A minibinder against a Kribbella UTRA domain

The surface the binder covered on this UTRA domain-containing protein from Kribbella comprised two exposed strand edges and a patch rich in arginine.

Target: MPSRCLPISIRVAHRAALQIPTGTAIQARNRLRWVDDEPHQLSDSYFPPFVTDGNDLFWNPSDLGVQGGLLAATGHKQVRWHDTLTARMPSADESQRLMMAPGTPLLIHTRVGYDAEGRPVRYMVSRMAADRVEVSYDLNTDD

Starting binder: MKLISSKSKKEEIIDDDGDIIFKLTTEEYYEDDDGDKYYTDPEDGDPRIRYIILNGRSLSSLRR

The predicted pose of the binder on its target:
Amino acid sequence: MPSRCLPISIRVAHRAALQIPTGTAIQARNRLRWVDDEPHQLSDSYFPPFVTDGNDLFWNPSDLGVQGGLLAATGHKQVRWHDTLTARMPSADESQRLMMAPGTPLLIHTRVGYDAEGRPVRYMVSRMAADRVEVSYDLNTDD
Amino acid sequence: MKLISSKSKKEEIIDDDGDIIFKLTTEEYYEDDDGDKYYTDPEDGDPRIRYIILNGRSLSSLRR
């Protein structure tokens, strides 16, 4: 039996989604968005080294207006997304950070984006109080 | 909505596997300007996904 087929050590969710081995340093971009002094969204994005190496834009907080988003502007165009939407009750920390009323569910939106070679280029997890935010899709059908 | 200010923190953390994450954390402060009440994902730039702020349910709207 080839030893490379043996199970590897425990991986955190973003490393599994990005298909990168343990021992690889990665970059994360974490946002907390406030509207009129009310917290609305915690958004965490994780990027593999082939995307971030040699590109200082991923380390710059002020590039919100980049054309088509940071990935497209840095040459890592996505051709496919895999999104999930789930709900659960918040942890105490999540409830405190989002100033959630008791009994309010957490709405969780995840996305893995893939480039034309099938490589994952970003894993995103966004957490929101379900009574304040609606996730909305406006999609055209091309068939 | 209009971005009013932001503040950021750069740090190096260790995940549960003992691996390094270079972490940029940004708090963004928006003002409701009577325009469209949604925000998008600046990392992805996908215009087809919107996070809609639900009218009348905001803690700020309850404090008037």

The 64-residue binder paired its second and third strands with those edges and laid the connecting loop over the arginines. All structures and binding changes here were computed, not measured. Each candidate was made from the best design so far, the parent.

The first candidate had isoleucine in place of Leu24, a second-strand residue resting on target Trp59 and Pro61. It was predicted to perform like the parent. Isoleucine kept both contacts and added target Asn60, so either branched shape seemed to fit.

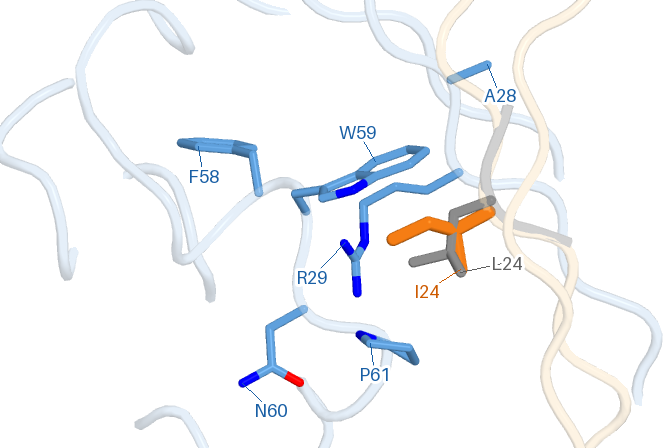
Isoleucine (orange) in place of Leu24 (gray), with target residues (blue) including Trp59, Asn60 and Pro61. Throughout, dashed lines are the polar contacts of just the one model drawn; the discussion ignores those that don't recur across predictions.

Next came arginine in place of Lys23, serine in place of Tyr39, arginine in place of Glu43 and glutamine in place of Arg50. In the loop, Tyr39 had touched target Arg33, His40 and Gln41, and Glu43 had formed salt bridges with target Arg29 and Arg31. The computed verdict was impaired binding. Ser39 made no lasting contact, and Arg43, though paired with target Asp63, sat near target Arg31. Lost packing and charge repulsion were both plausible causes.

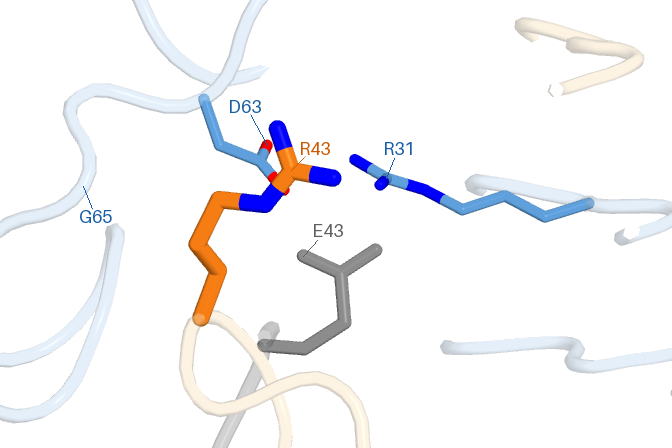
Arginine in place of Glu43 near target Arg31 and Asp63, with the parent superimposed on the new pose.

Arginine in place of Glu43 recurred with aspartate in place of Glu27, arginine in place of Glu28 and isoleucine in place of Leu59. Glu27 had hydrogen-bonded to target Trp34, and Glu28 had paired with target Arg31 and Arg33. The predicted grip was far looser, and no reliable pose emerged. Two charge reversals facing arginines were the likeliest explanation.

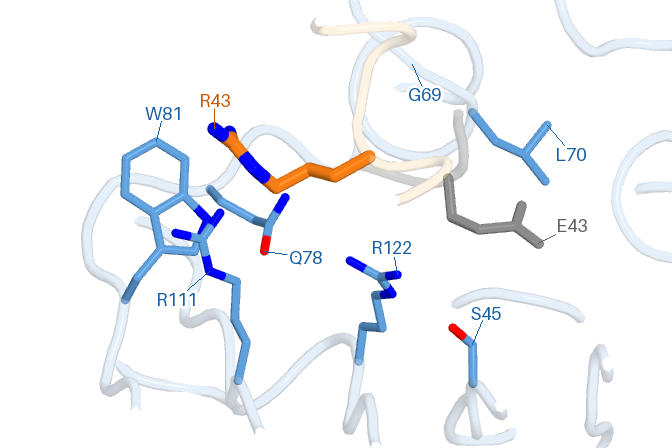
Arginine in place of Glu43, superimposed on the parent's pose, with target Leu70, Arg111 and Arg122.

Another candidate combined tryptophan in place of Lys10, serine in place of Ile20, leucine in place of Phe22 and phenylalanine in place of Ser58. Lys10 and Phe22 had leaned on target Trp59, and Ile20 and Phe22 on target Ala25. The binder was expected to bind just as tightly. The Ala25 contacts went, but Trp10 and Leu22 still met Trp59 and the backbone pairing survived, which probably mattered more.

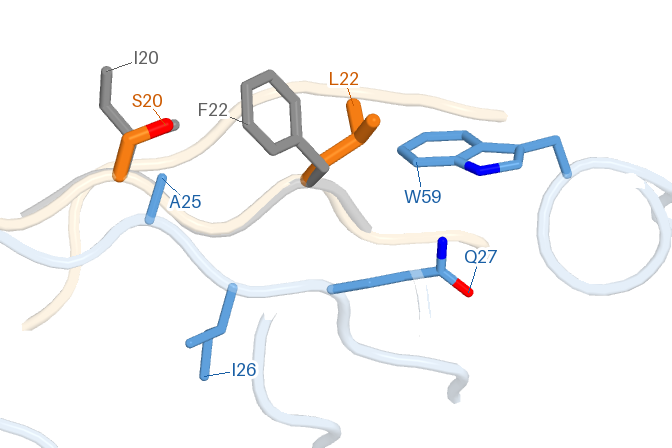
Leucine in place of Phe22 and serine in place of Ile20, beside target Ala25, Ile26 and Trp59.

Arginine in place of Glu43 was then tried alone, removing the acid that engaged target Arg29 and Arg31. Against the parent, it ranked lower for predicted binding. Arg43 reached target Asp63 but lay close to target Arg31 and Arg33, and lost the backbone bonds to target Leu70 and Leu71. This mutation was thus costly by itself, presumably because it brought positive charge into a positive patch.

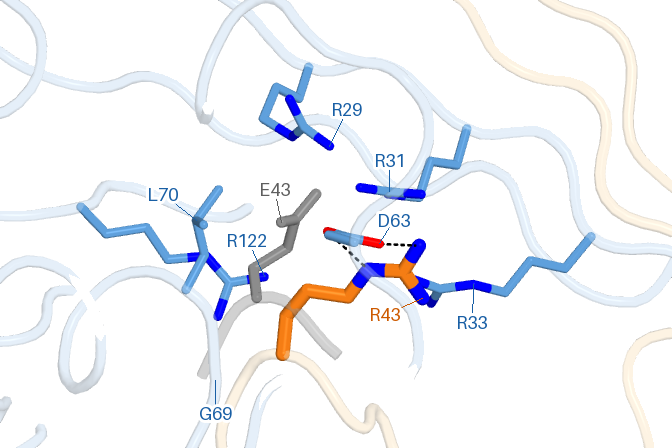
Arginine in place of Glu43, among target Arg29, Arg31, Arg33 and Asp63.

In the third strand, lysine in place of Arg50 altered a residue that met target Ser136 only through its backbone. Predicted affinity stayed level. Lysine kept that pairing, which apparently did not need arginine.

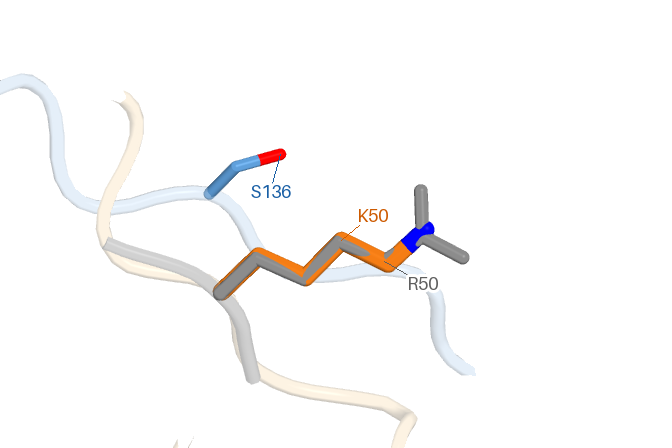
Lysine in place of Arg50, opposite target Ser136.

Valine in place of Ile53 shortened a side chain lying against target His40. This binder matched the parent in the prediction. Valine still reached His40, so the extra carbon seemed dispensable.

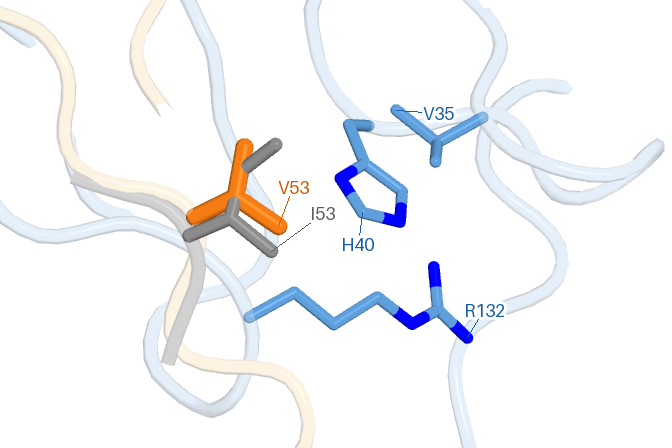
Valine in place of Ile53, with target Val35, His40 and Arg132.

Glutamine in place of Leu24 came with glutamine in place of Pro42, phenylalanine in place of Asp44 and methionine in place of Ile52. Leu24 had rested on target Trp59, Pro42 on target Arg31 and Arg33, and Ile52 on target Glu134 and Ser136, while Asp44 had paired with target Arg111 and Arg122. The computed result was severe impairment, with no trustworthy pose. Losing both a loop acid and nonpolar packing could explain it, but no mutation could be singled out.

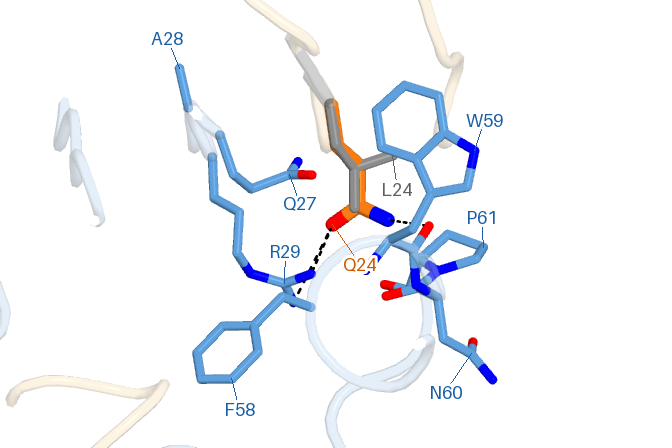
Glutamine in place of Leu24, with target Trp59, Asn60 and Pro61.

Phenylalanine in place of Tyr39 removed the hydroxyl from the ring touching target Arg33, His40 and Gln41. The modelled grip was tighter, and this candidate became the parent. Phe39 kept those neighbours and added target Val35, suggesting that a wholly nonpolar ring suited the spot better.

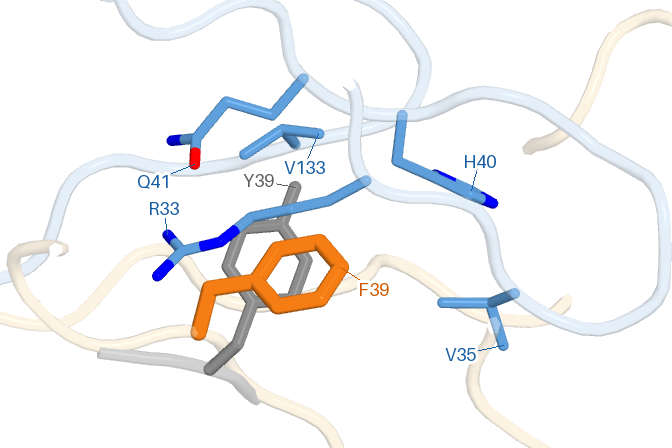
Phenylalanine in place of Tyr39, among target Arg33, Val35, His40 and Gln41.

Tyrosine in place of Phe22 added a hydroxyl to the ring lying on target Gln27 and Trp59. Binding was expected to be just as tight. Tyr22 kept both contacts and brushed target Ala25, but its hydroxyl found no hydrogen-bond partner on the target.

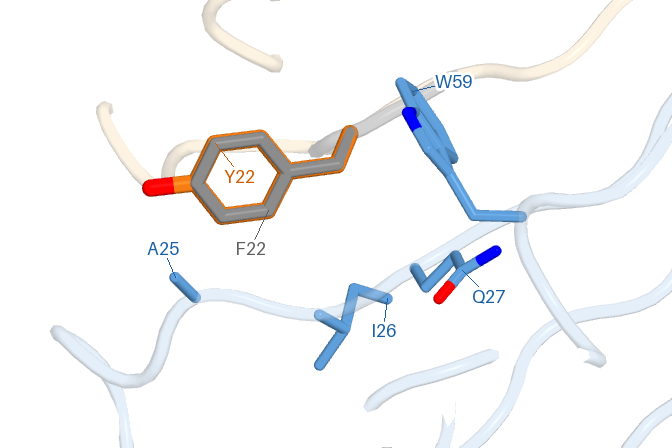
Tyrosine in place of Phe22, beside target Ala25, Gln27 and Trp59.

Then came isoleucine in place of Lys10, histidine in place of Asp44, valine in place of Arg48 and methionine in place of Leu54. Lys10 had hydrogen-bonded to the backbone of target Trp59 and Asp44 to target Gln78, Arg48 had paired with target Asp143, and Leu54 had covered target Arg132 to Glu134. The candidate ranked below the parent for predicted binding. Met54 preserved its contacts, but those three polar links vanished, which may account for the drop.

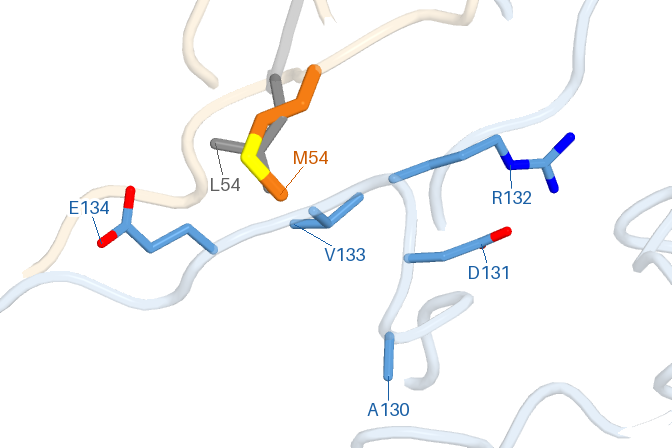
Methionine in place of Leu54, against target Arg132, Val133 and Glu134.

Arginine in place of Lys10 revisited the first-strand residue bonded to target Trp59. Computed affinity held steady. Arg10 reproduced both the packing and the hydrogen bond, as a similarly long, basic side chain might.

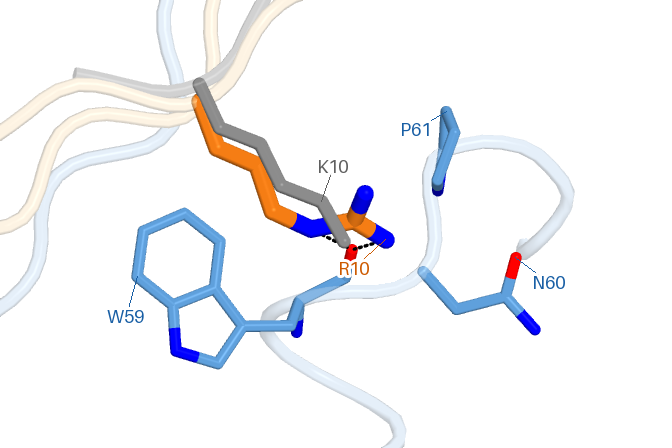
Arginine in place of Lys10, near target Trp59, Asn60 and Pro61.

The next candidate carried lysine in place of Asp19, arginine in place of Pro42, phenylalanine in place of Arg57 and valine in place of Leu59. Asp19 had hydrogen-bonded to target Gly23 and Pro42 had nestled against target Arg31 and Met124, whereas the other two only grazed the target. It was predicted to underperform the parent. Lys19 lost the hydrogen bond, and Arg42 paired with target Asp63 but crowded target Arg31 and Arg33, suggesting repulsion again.

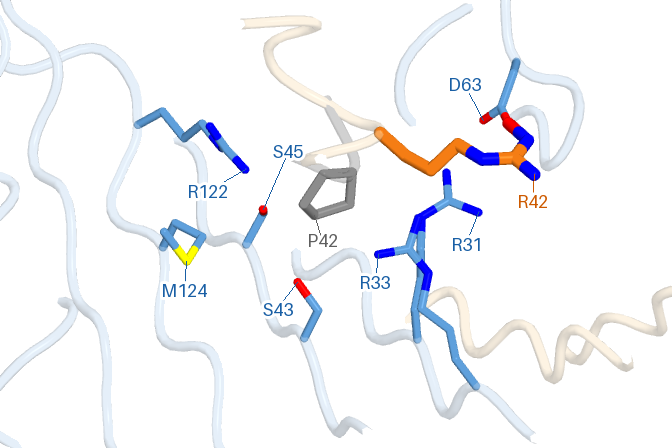
Arginine in place of Pro42, with target Arg31, Arg33, Asp63 and Met124.

Glutamine in place of Tyr30 was combined with phenylalanine in place of Asp46, valine in place of Ile52 and glutamine in place of Arg57. Tyr30 had covered target Arg33 and Val35, Asp46 target Trp81, and Ile52 target Glu134 and Ser136. The computed verdict was weaker binding. Gln30 and Val52 kept only their backbone pairing and Phe46 hardly reached Trp81, so thinner packing was the probable cause.

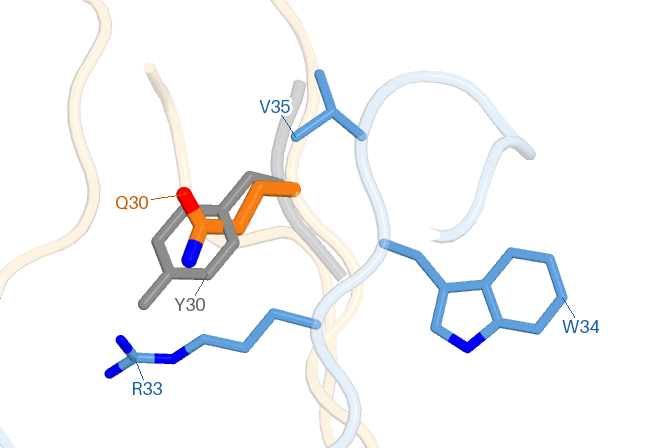
Glutamine in place of Tyr30, beside target Arg33, Trp34 and Val35.

Aspartate in place of Glu28 and of Pro42 came with threonine in place of Ile49 and tyrosine in place of Ile52. Glu28 had bridged target Arg31 and Arg33, Pro42 had touched target Arg31, Ile49 target Trp81 and Tyr137, and Ile52 target Glu134 and Ser136. The modelled grip was neither tighter nor looser. The shorter Asp28 lost Arg33, but Asp42 paired with both arginines and Thr49 hydrogen-bonded to target Arg111, so gains may have offset losses.

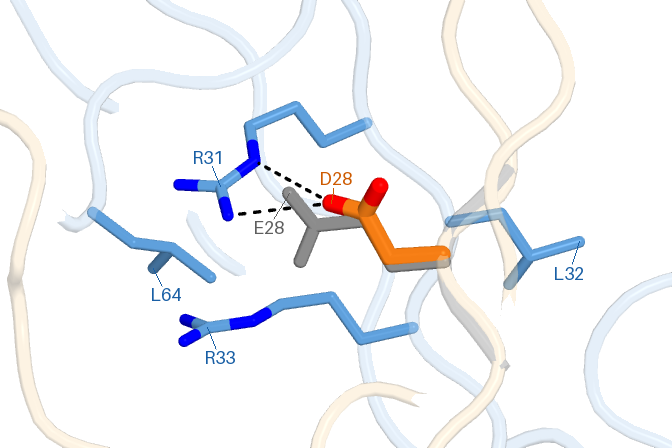
Aspartate in place of Glu28, with target Arg31, Leu32 and Arg33.

Threonine in place of Ile49 returned with leucine in place of Lys23, methionine in place of Asp32 and lysine in place of Arg50. Ile49 had lain on target Trp81 and Tyr137, Lys23 had touched target Asn30, and Asp32 had sat near the like-charged target Asp36. This binder was expected to bind more tightly and became the parent. Leu23 added target Ala28, Met32 removed the charge clash and settled on target Val35, and Thr49 traded its packing for a hydrogen bond to target Arg111. Lys50 alone had earlier made no difference, so the gain probably lay among the other three.

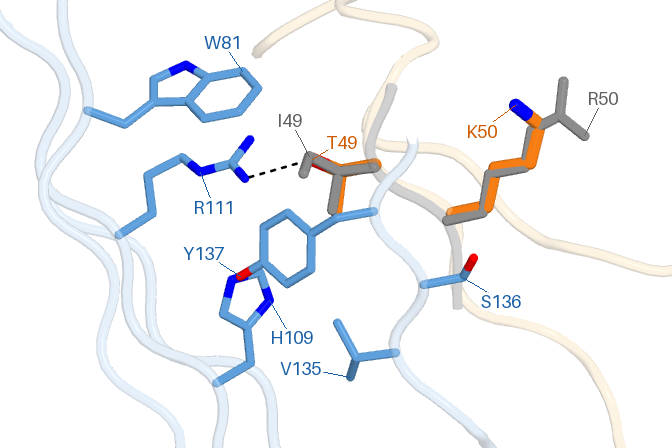
Threonine in place of Ile49 and lysine in place of Arg50, with target Trp81, Arg111, Ser136 and Tyr137.

That candidate was the best overall, with predicted binding far above the start. It carried Leu23, Met32, Phe39, Thr49 and Lys50.

Final binder: MKLISSKSKKEEIIDDDGDIIFLLTTEEYYEMDDGDKYFTDPEDGDPRTKYIILNGRSLSSLRR

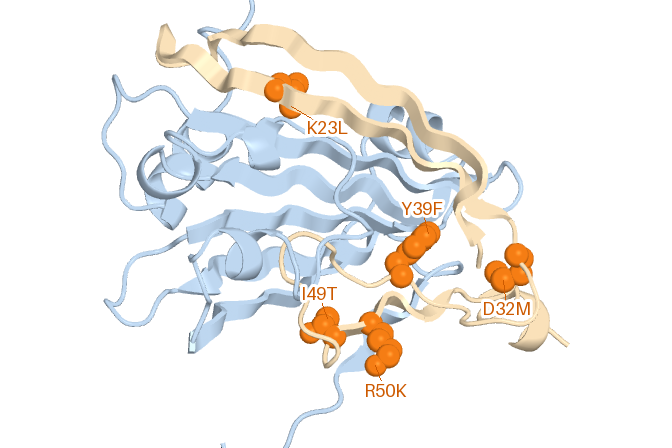
The final complex, target pale blue and binder pale orange, with side chains that differ from the start as orange spheres.

The predictions favored a binder whose residues 20 to 30 paired with target Ile26 to Asp36, and whose residues 48 to 54 paired with target Arg132 to Asp138. Between them, they favored acids facing the target's arginines, most clearly at binder position 43 and probably at 28 and 44. Around target Val35 they preferred nonpolar side chains, notably phenylalanine at binder position 39 and, less certainly, methionine at 32, with the ring at 30 retained. Leucine or isoleucine suited position 24, Leu23 and Thr49 were plausible helpers, and positions 10, 22, 50 and 53 tolerated similar residues. They disfavored arginine at 43, and probably at 28 and 42, as well as stripping packing or polar links from several positions at once.